# Substitutions in a nanobody against a teneurin TTR-like domain

The target is a teneurin TTR-like domain-containing protein from Strongyloidea.

Target sequence: MVSVIRGRVVWNGGASSESTSTVALPGVRVSDAANPLYGFTLTRLDGEFDLLVNGGRTVNLQFLRSPFQRIKRSVYVPPNEIVIVDPIRMARDELVLN

Starting nanobody, numbered sequentially along the chain: QVQLVESGGGLVQPGGSLRLSCAASGFTLSSYITGWFRQDPGKEREFVAALFRDGDDAAYADSVKGRFTISRDNAKNTLYLQMNNPKPEDTAVYYCARTSGEGLSKRARGYDYWGQGTQVTVSS

Predicted starting complex, target first:
Amino acid sequence: MVSVIRGRVVWNGGASSESTSTVALPGVRVSDAANPLYGFTLTRLDGEFDLLVNGGRTVNLQFLRSPFQRIKRSVYVPPNEIVIVDPIRMARDELVLN
Amino acid sequence: QVQLVESGGGLVQPGGSLRLSCAASGFTLSSYITGWFRQDPGKEREFVAALFRDGDDAAYADSVKGRFTISRDNAKNTLYLQMNNPKPEDTAVYYCARTSGEGLSKRARGYDYWGQGTQVTVSS
């Protein structure tokens, strides 16, 4: 029951609070919380990722890259499917970024 | 009661344009991933496009990228498919659909509610 979770990770690029800029965020560790050491991938230069998972269950994803705030998402993944999640928007405090 | 009603189909010439509408009732479009599929007689439904919940990000089948645009009007609770530069190969019944889950699927079985469809015919 191998499935793929596909998506893209972005951030505002350090823009002001009025900006709607969307910038790809590479190097984000994307993992299944149930197997964080062995079931992970890193986002590519365009922010995209593909994570192989066992389907037929809800997968609890983690998105990690310092100094960004950790993101968690639950996604039901059917068996033998590619599921594309909404873009993941990572954030850091404006005081830290500016 | 969840309902999806397509409209706007018809005959279009190659290189023209046509806009399909899908009026949703019984749920808020922006809370779900929704999209368009199409079907030729005797074939499985084929993914065309789907719109993520933010209303700005979308996925498209390779065969329609650059020609078709999915969008939605939250005030009217209506999903659209703008079909520019249609080709005879785009002739099909077009269906509006809502996902059953948290993620976008390009497979018809990832969707739990469907409209009745609207015919689009691109003349040769």

All structures and effects described here come from a prediction model, and real binding may differ.

Mutant 1. Changing the nanobody's Arg53 to Lys in CDR2 and Gly103 to Val in CDR3 is predicted to weaken binding greatly, so the starting design remains the parent sequence. Arg53 had a salt bridge and a backbone hydrogen bond to target Asp86, while Gly103 grazed target Val83 and Ile84. The mutant cannot be placed reliably, and either substitution could be responsible.

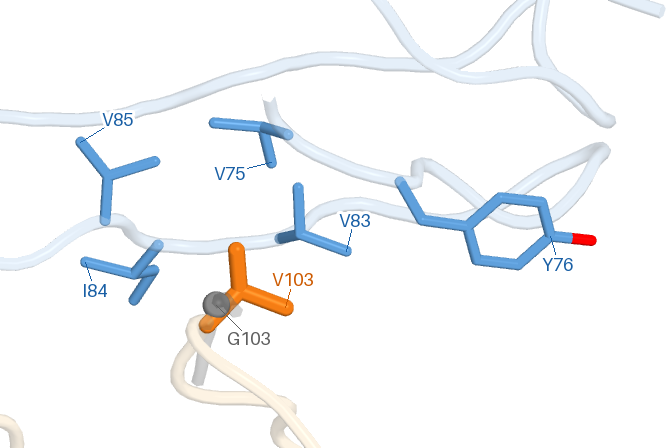
Gly103 to Val near target Val75, Val83 and Ile84, with the old side chain gray, the new one orange and target residues blue. Here and below, any dashes link polar atoms that lie close in one sampled model; only those that persist from model to model count as bonds in the text.

Mutant 2. With Lys106 to Leu and Tyr111 to Ile, both in CDR3, predicted binding is stronger, and both are kept. Lys106 only brushed target Ile84, whereas leucine packs against Ile82 and Ile84 and forms a backbone-to-backbone hydrogen bond with Ile82. Neither residue at 111 holds a steady contact. Leucine plausibly suits this hydrophobic strand, although its contribution is not isolated.

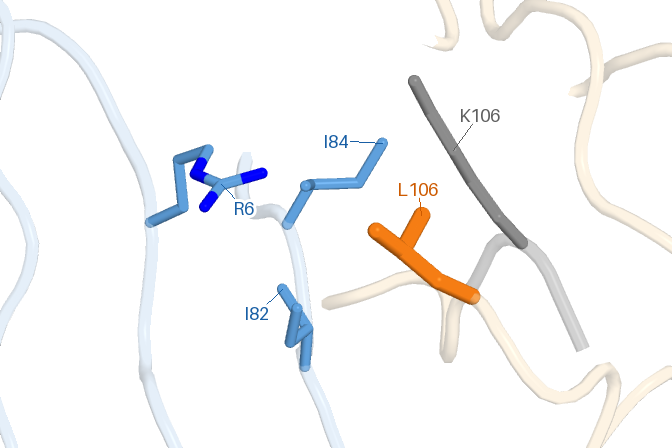
Lys106 to Leu beside target Arg6, Ile82 and Ile84.

Mutant 3. Glu102 to Gly in CDR3 scores above the parent sequence and is carried forward. Glutamate lay against target Val75, with its negative charge close to target Asp86. Glycine makes only light contact with the target's Ser74, Val75 and Val85. Relief from repulsion and crowding may outweigh the lost packing.

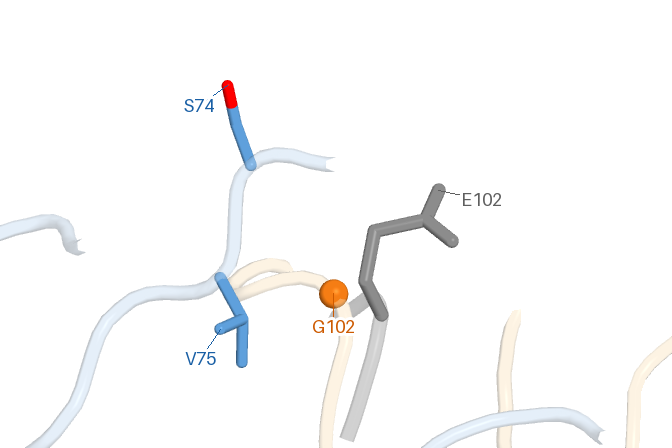
Glu102 to Gly beside target Ser74 and Val75.

Mutant 4. Ser100 to Asp in CDR3 comes out ahead in the prediction and joins the parent sequence. Neither residue touches the target consistently, and nanobody Arg109 loses its packing against target Pro78. The contacts do not explain the gain.

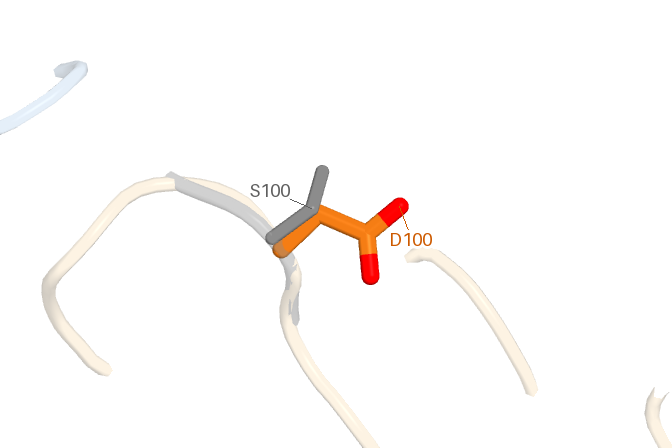
Ser100 to Asp, with no target residue near enough to draw.

Mutant 5. Leu106 to Pro is predicted to weaken binding sharply and is discarded. Leucine packed against target Ile82 and Ile84, and its backbone hydrogen-bonded to Glu81 and Ile82. No dependable binding position emerges for the mutant. Proline lacks an amide hydrogen and restricts the backbone, which probably disrupts this pairing.

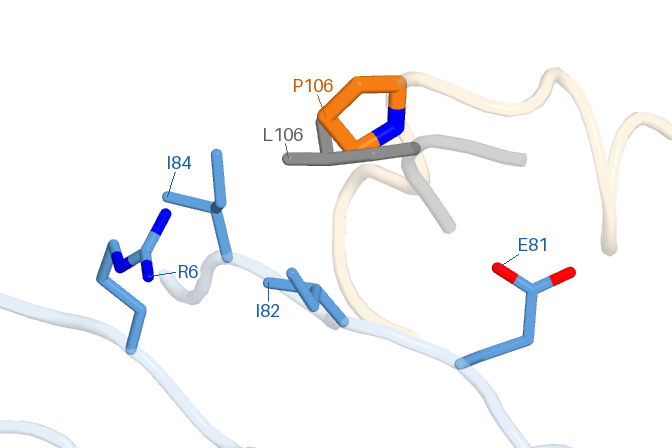
Leu106 to Pro beside target Glu81, Ile82 and Ile84.

Mutant 6. Ser105 to Phe in CDR3 scores far below the parent sequence, which stands. Serine rested against target Glu81, but the mutant's placement is uncertain. An aromatic ring may be too bulky where the loop runs so close to the target.

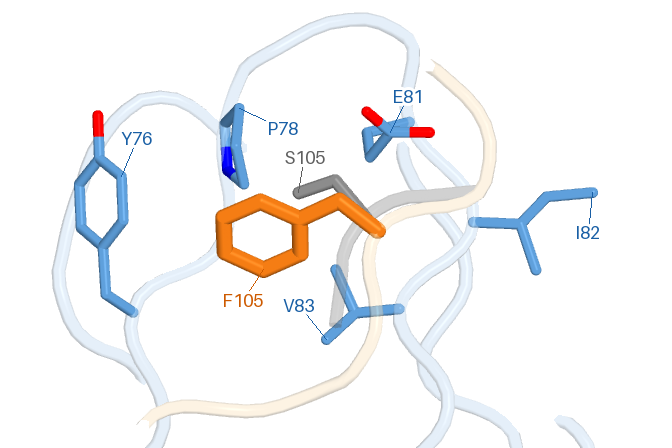
Ser105 to Phe near target Pro78, Glu81 and Val83.

Mutant 7. For Arg107 to Lys in CDR3, predicted binding is much weaker, and arginine stays. Lysine still packs against target Glu81 and hydrogen-bonds to the backbone of target Asn80, but the bond from its own backbone to Glu81 is missing. Positive charge alone seems insufficient; arginine's reach and flat guanidinium group may help seat the loop.

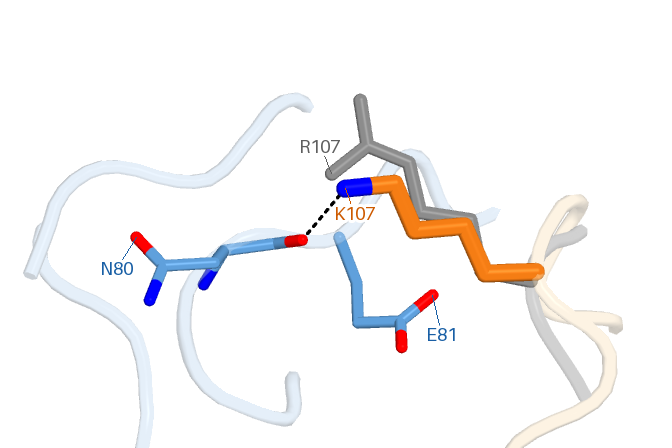
Arg107 to Lys beside target Asn80 and Glu81.

Mutant 8. Gly102 to Ala comes out behind in the prediction and is not kept. The added methyl group packs against target Val75, but nanobody Gly101 loses its backbone-to-backbone hydrogen bond with target Tyr76. Since glycine outperforms both alanine and glutamate, the loop probably needs its small size or flexibility here.

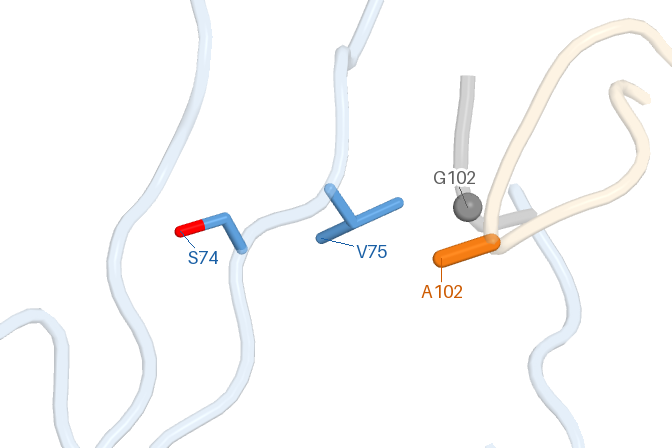
Gly102 to Ala beside target Ser74 and Val75.

Mutant 9. Gly103 to Ala is predicted to weaken binding greatly, so glycine is retained. Glycine lightly touched target Val75, Val83, Ile84 and Val85. Alanine packs against Val83, but the bond between nanobody Gly101 and target Tyr76 disappears. In CDR2, Arg53 stops packing against target Asp86, and Asp57 switches its salt bridge from target Arg89 to Arg8. One methyl group appears to shift the wider interface.

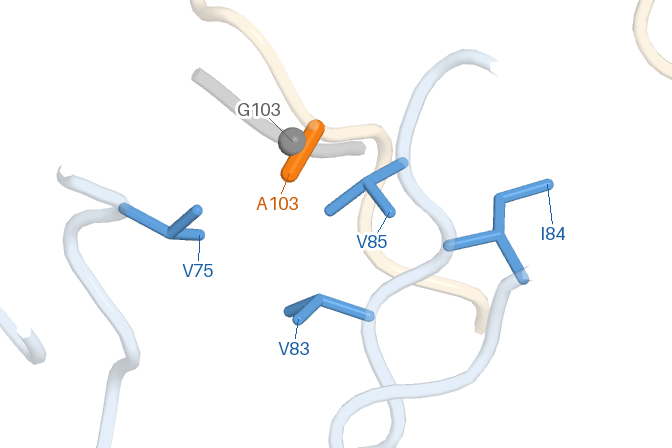
Gly103 to Ala near target Val75, Val83, Ile84 and Val85.

Mutant 10. Arg53 to Asp falls far behind in the prediction and is dropped. Arginine packed against target Asp86 and held it with a salt bridge and a backbone hydrogen bond. The mutant has no convincing binding position, probably because repulsion between two carboxylates replaces that attraction.

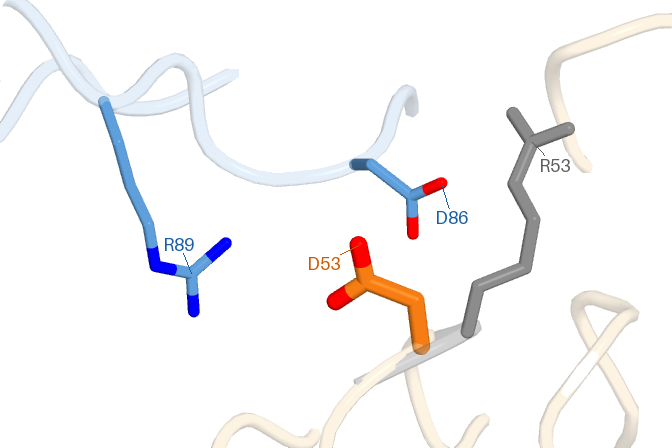
Arg53 to Asp near target Asp86 and Arg89.

Mutant 11. Together, Ser105 to Asn and Arg109 to Lys in CDR3 score far below the parent sequence, and neither is kept. Serine packed against target Glu81, which Arg109 only grazed. The modelled complex is too uncertain to show new contacts. Crowding at 105 would agree with the phenylalanine result, but the two effects cannot be separated.

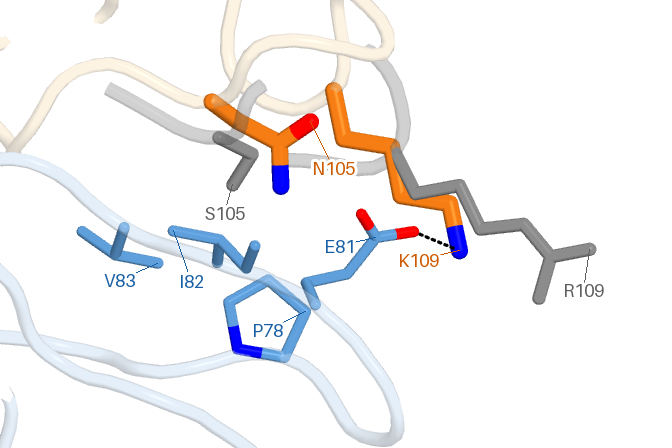
Ser105 to Asn and Arg109 to Lys near target Pro78, Glu81 and Val83.

Mutant 12. With Leu106 to Phe, predicted binding is much weaker, and the parent sequence is unchanged. The ring still packs against target Ile84, but leucine's packing on Ile82 and its backbone bonds to Glu81 and Ile82 are gone. Nanobody Leu104 also loses its packing on target Ile84, although Arg109 regains contact with target Pro78. Shape seems to matter here as well as hydrophobicity.

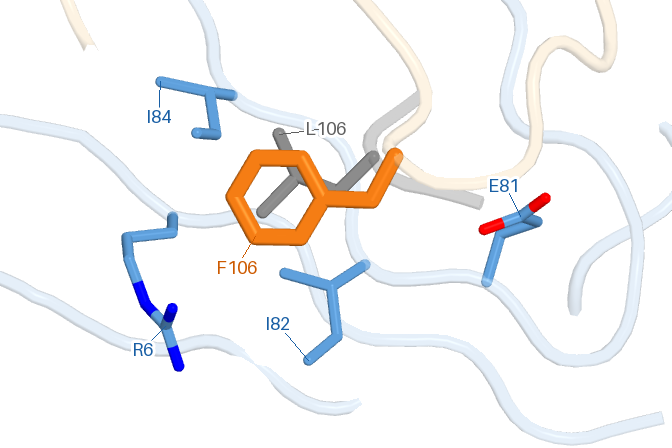
Leu106 to Phe beside target Glu81, Ile82 and Ile84.

Mutant 13. Phe52 to Trp in CDR2, combined with Gly103 to Leu, is predicted to weaken binding severely, and both are discarded. Phe52 lay across the target from Ile84 to Pro87, and Gly103 skimmed the neighboring hydrophobic residues. The mutant finds no reliable placement. Because even alanine is unfavorable at 103, leucine could account for the result, leaving tryptophan's effect unknown.

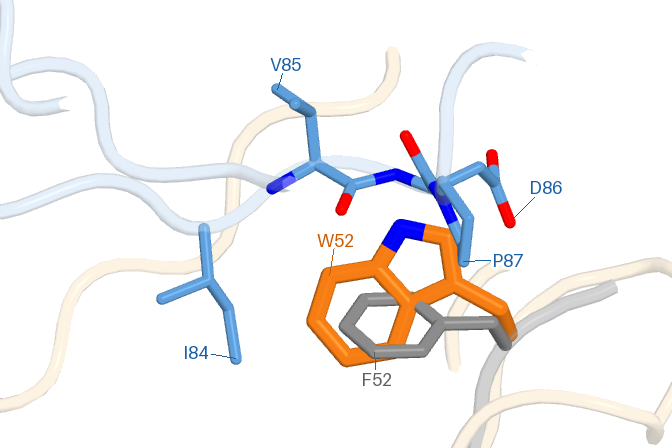
Phe52 to Trp, laid onto the parent's pose, beside target Ile84, Val85, Asp86 and Pro87.

Mutant 14. Ala59 to Leu in CDR2 with Leu106 to Thr comes out far behind in the prediction, so the parent sequence stands. Both residues at 59 merely graze target Ile84. Threonine keeps only faint contact with target Ile82 and Ile84 and loses leucine's backbone bonds. Nanobody Leu104 stops packing on target Ile84, and Arg107 loses its bond to the target backbone at Asn80. The short, polar threonine is the likelier cause, though it is not tested alone.

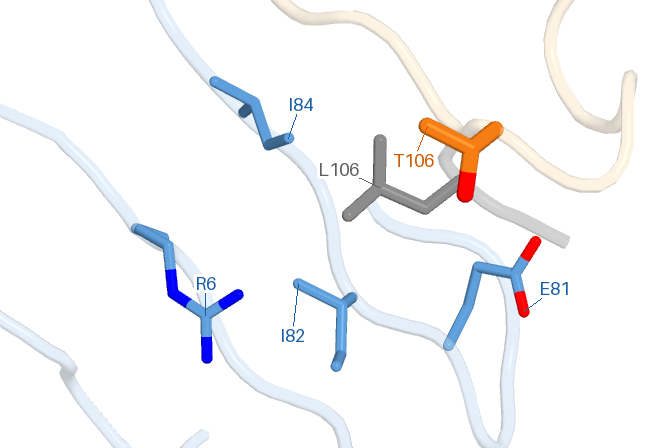
Leu106 to Thr beside target Glu81, Ile82 and Ile84.

Mutant 15. Thr99 to Ser, at the base of CDR3, is predicted to strengthen binding and is adopted. Neither residue makes a lasting target contact, but the backbone of nanobody Gly110 gains a hydrogen bond to target Glu81. Removing a methyl group may let the loop settle differently.

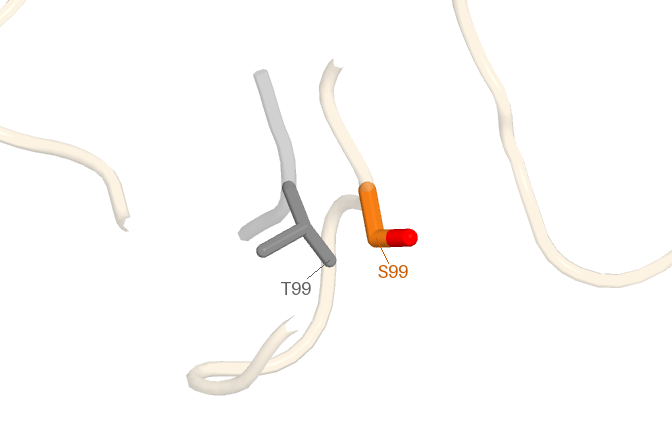
Thr99 to Ser, with no target residue near enough to draw.

Mutant 16. Gly103 to Ser scores below the parent sequence and is not kept. Serine packs against target Val83, which glycine only brushed, and nanobody Arg109 gains a salt bridge with target Glu81. However, nanobody Gly101 loses its bond to target Tyr76, while Ser105 loses its packing and Arg107 its backbone bond to target Glu81. As with alanine, adding a side chain seems to displace the loop.

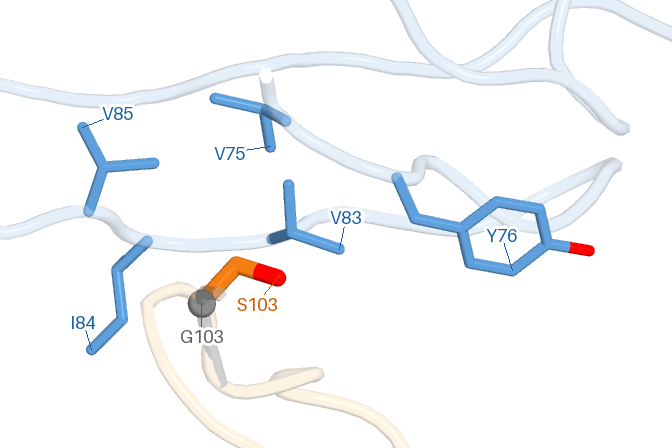
Gly103 to Ser near target Val75, Tyr76 and Val83.

The best design is mutant 15, which carries Thr99 to Ser, Ser100 to Asp, Glu102 to Gly, Lys106 to Leu and Tyr111 to Ile. Its predicted binding is much stronger than that of the starting design, and its interface is modelled with confidence.

Final sequence: QVQLVESGGGLVQPGGSLRLSCAASGFTLSSYITGWFRQDPGKEREFVAALFRDGDDAAYADSVKGRFTISRDNAKNTLYLQMNNPKPEDTAVYYCARSDGGGLSLRARGIDYWGQGTQVTVSS

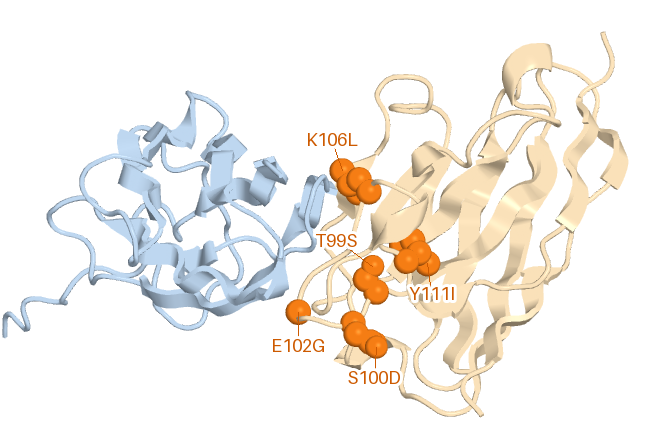
The final complex, with the target pale blue, the nanobody pale orange and the side chains that differ from the start as orange spheres.

The predictions favor a CDR3 that lies close against the target, with the backbones of nanobody Gly101, Leu104 and Leu106 bonded to target Tyr76, Ile84 and Ile82, respectively. Glycine is preferred at 102 and 103, and leucine at 106, where it packs on both target isoleucines. A small serine at 105 and arginine at 107 engage target Glu81, with the arginine also bonding to Asn80. Away from the contact surface, Ser99 and Asp100 are favored, presumably for indirect reasons.

In the other loops, the favored design places Ile33 against target Val85 and Asp86, and the ring of Phe52 across target Ile84 to Pro87. Positive Arg53 meets target Asp86, while negative Asp54 and Asp57 meet target Arg89. Of these nanobody positions, only 53 is varied alone.

The predictions argue against negative charge at 53 or 102, side chains at 102 or 103, bulk at 105, proline or phenylalanine at 106, and lysine at 107. On this target, extra packing tends not to compensate for lost backbone hydrogen bonds.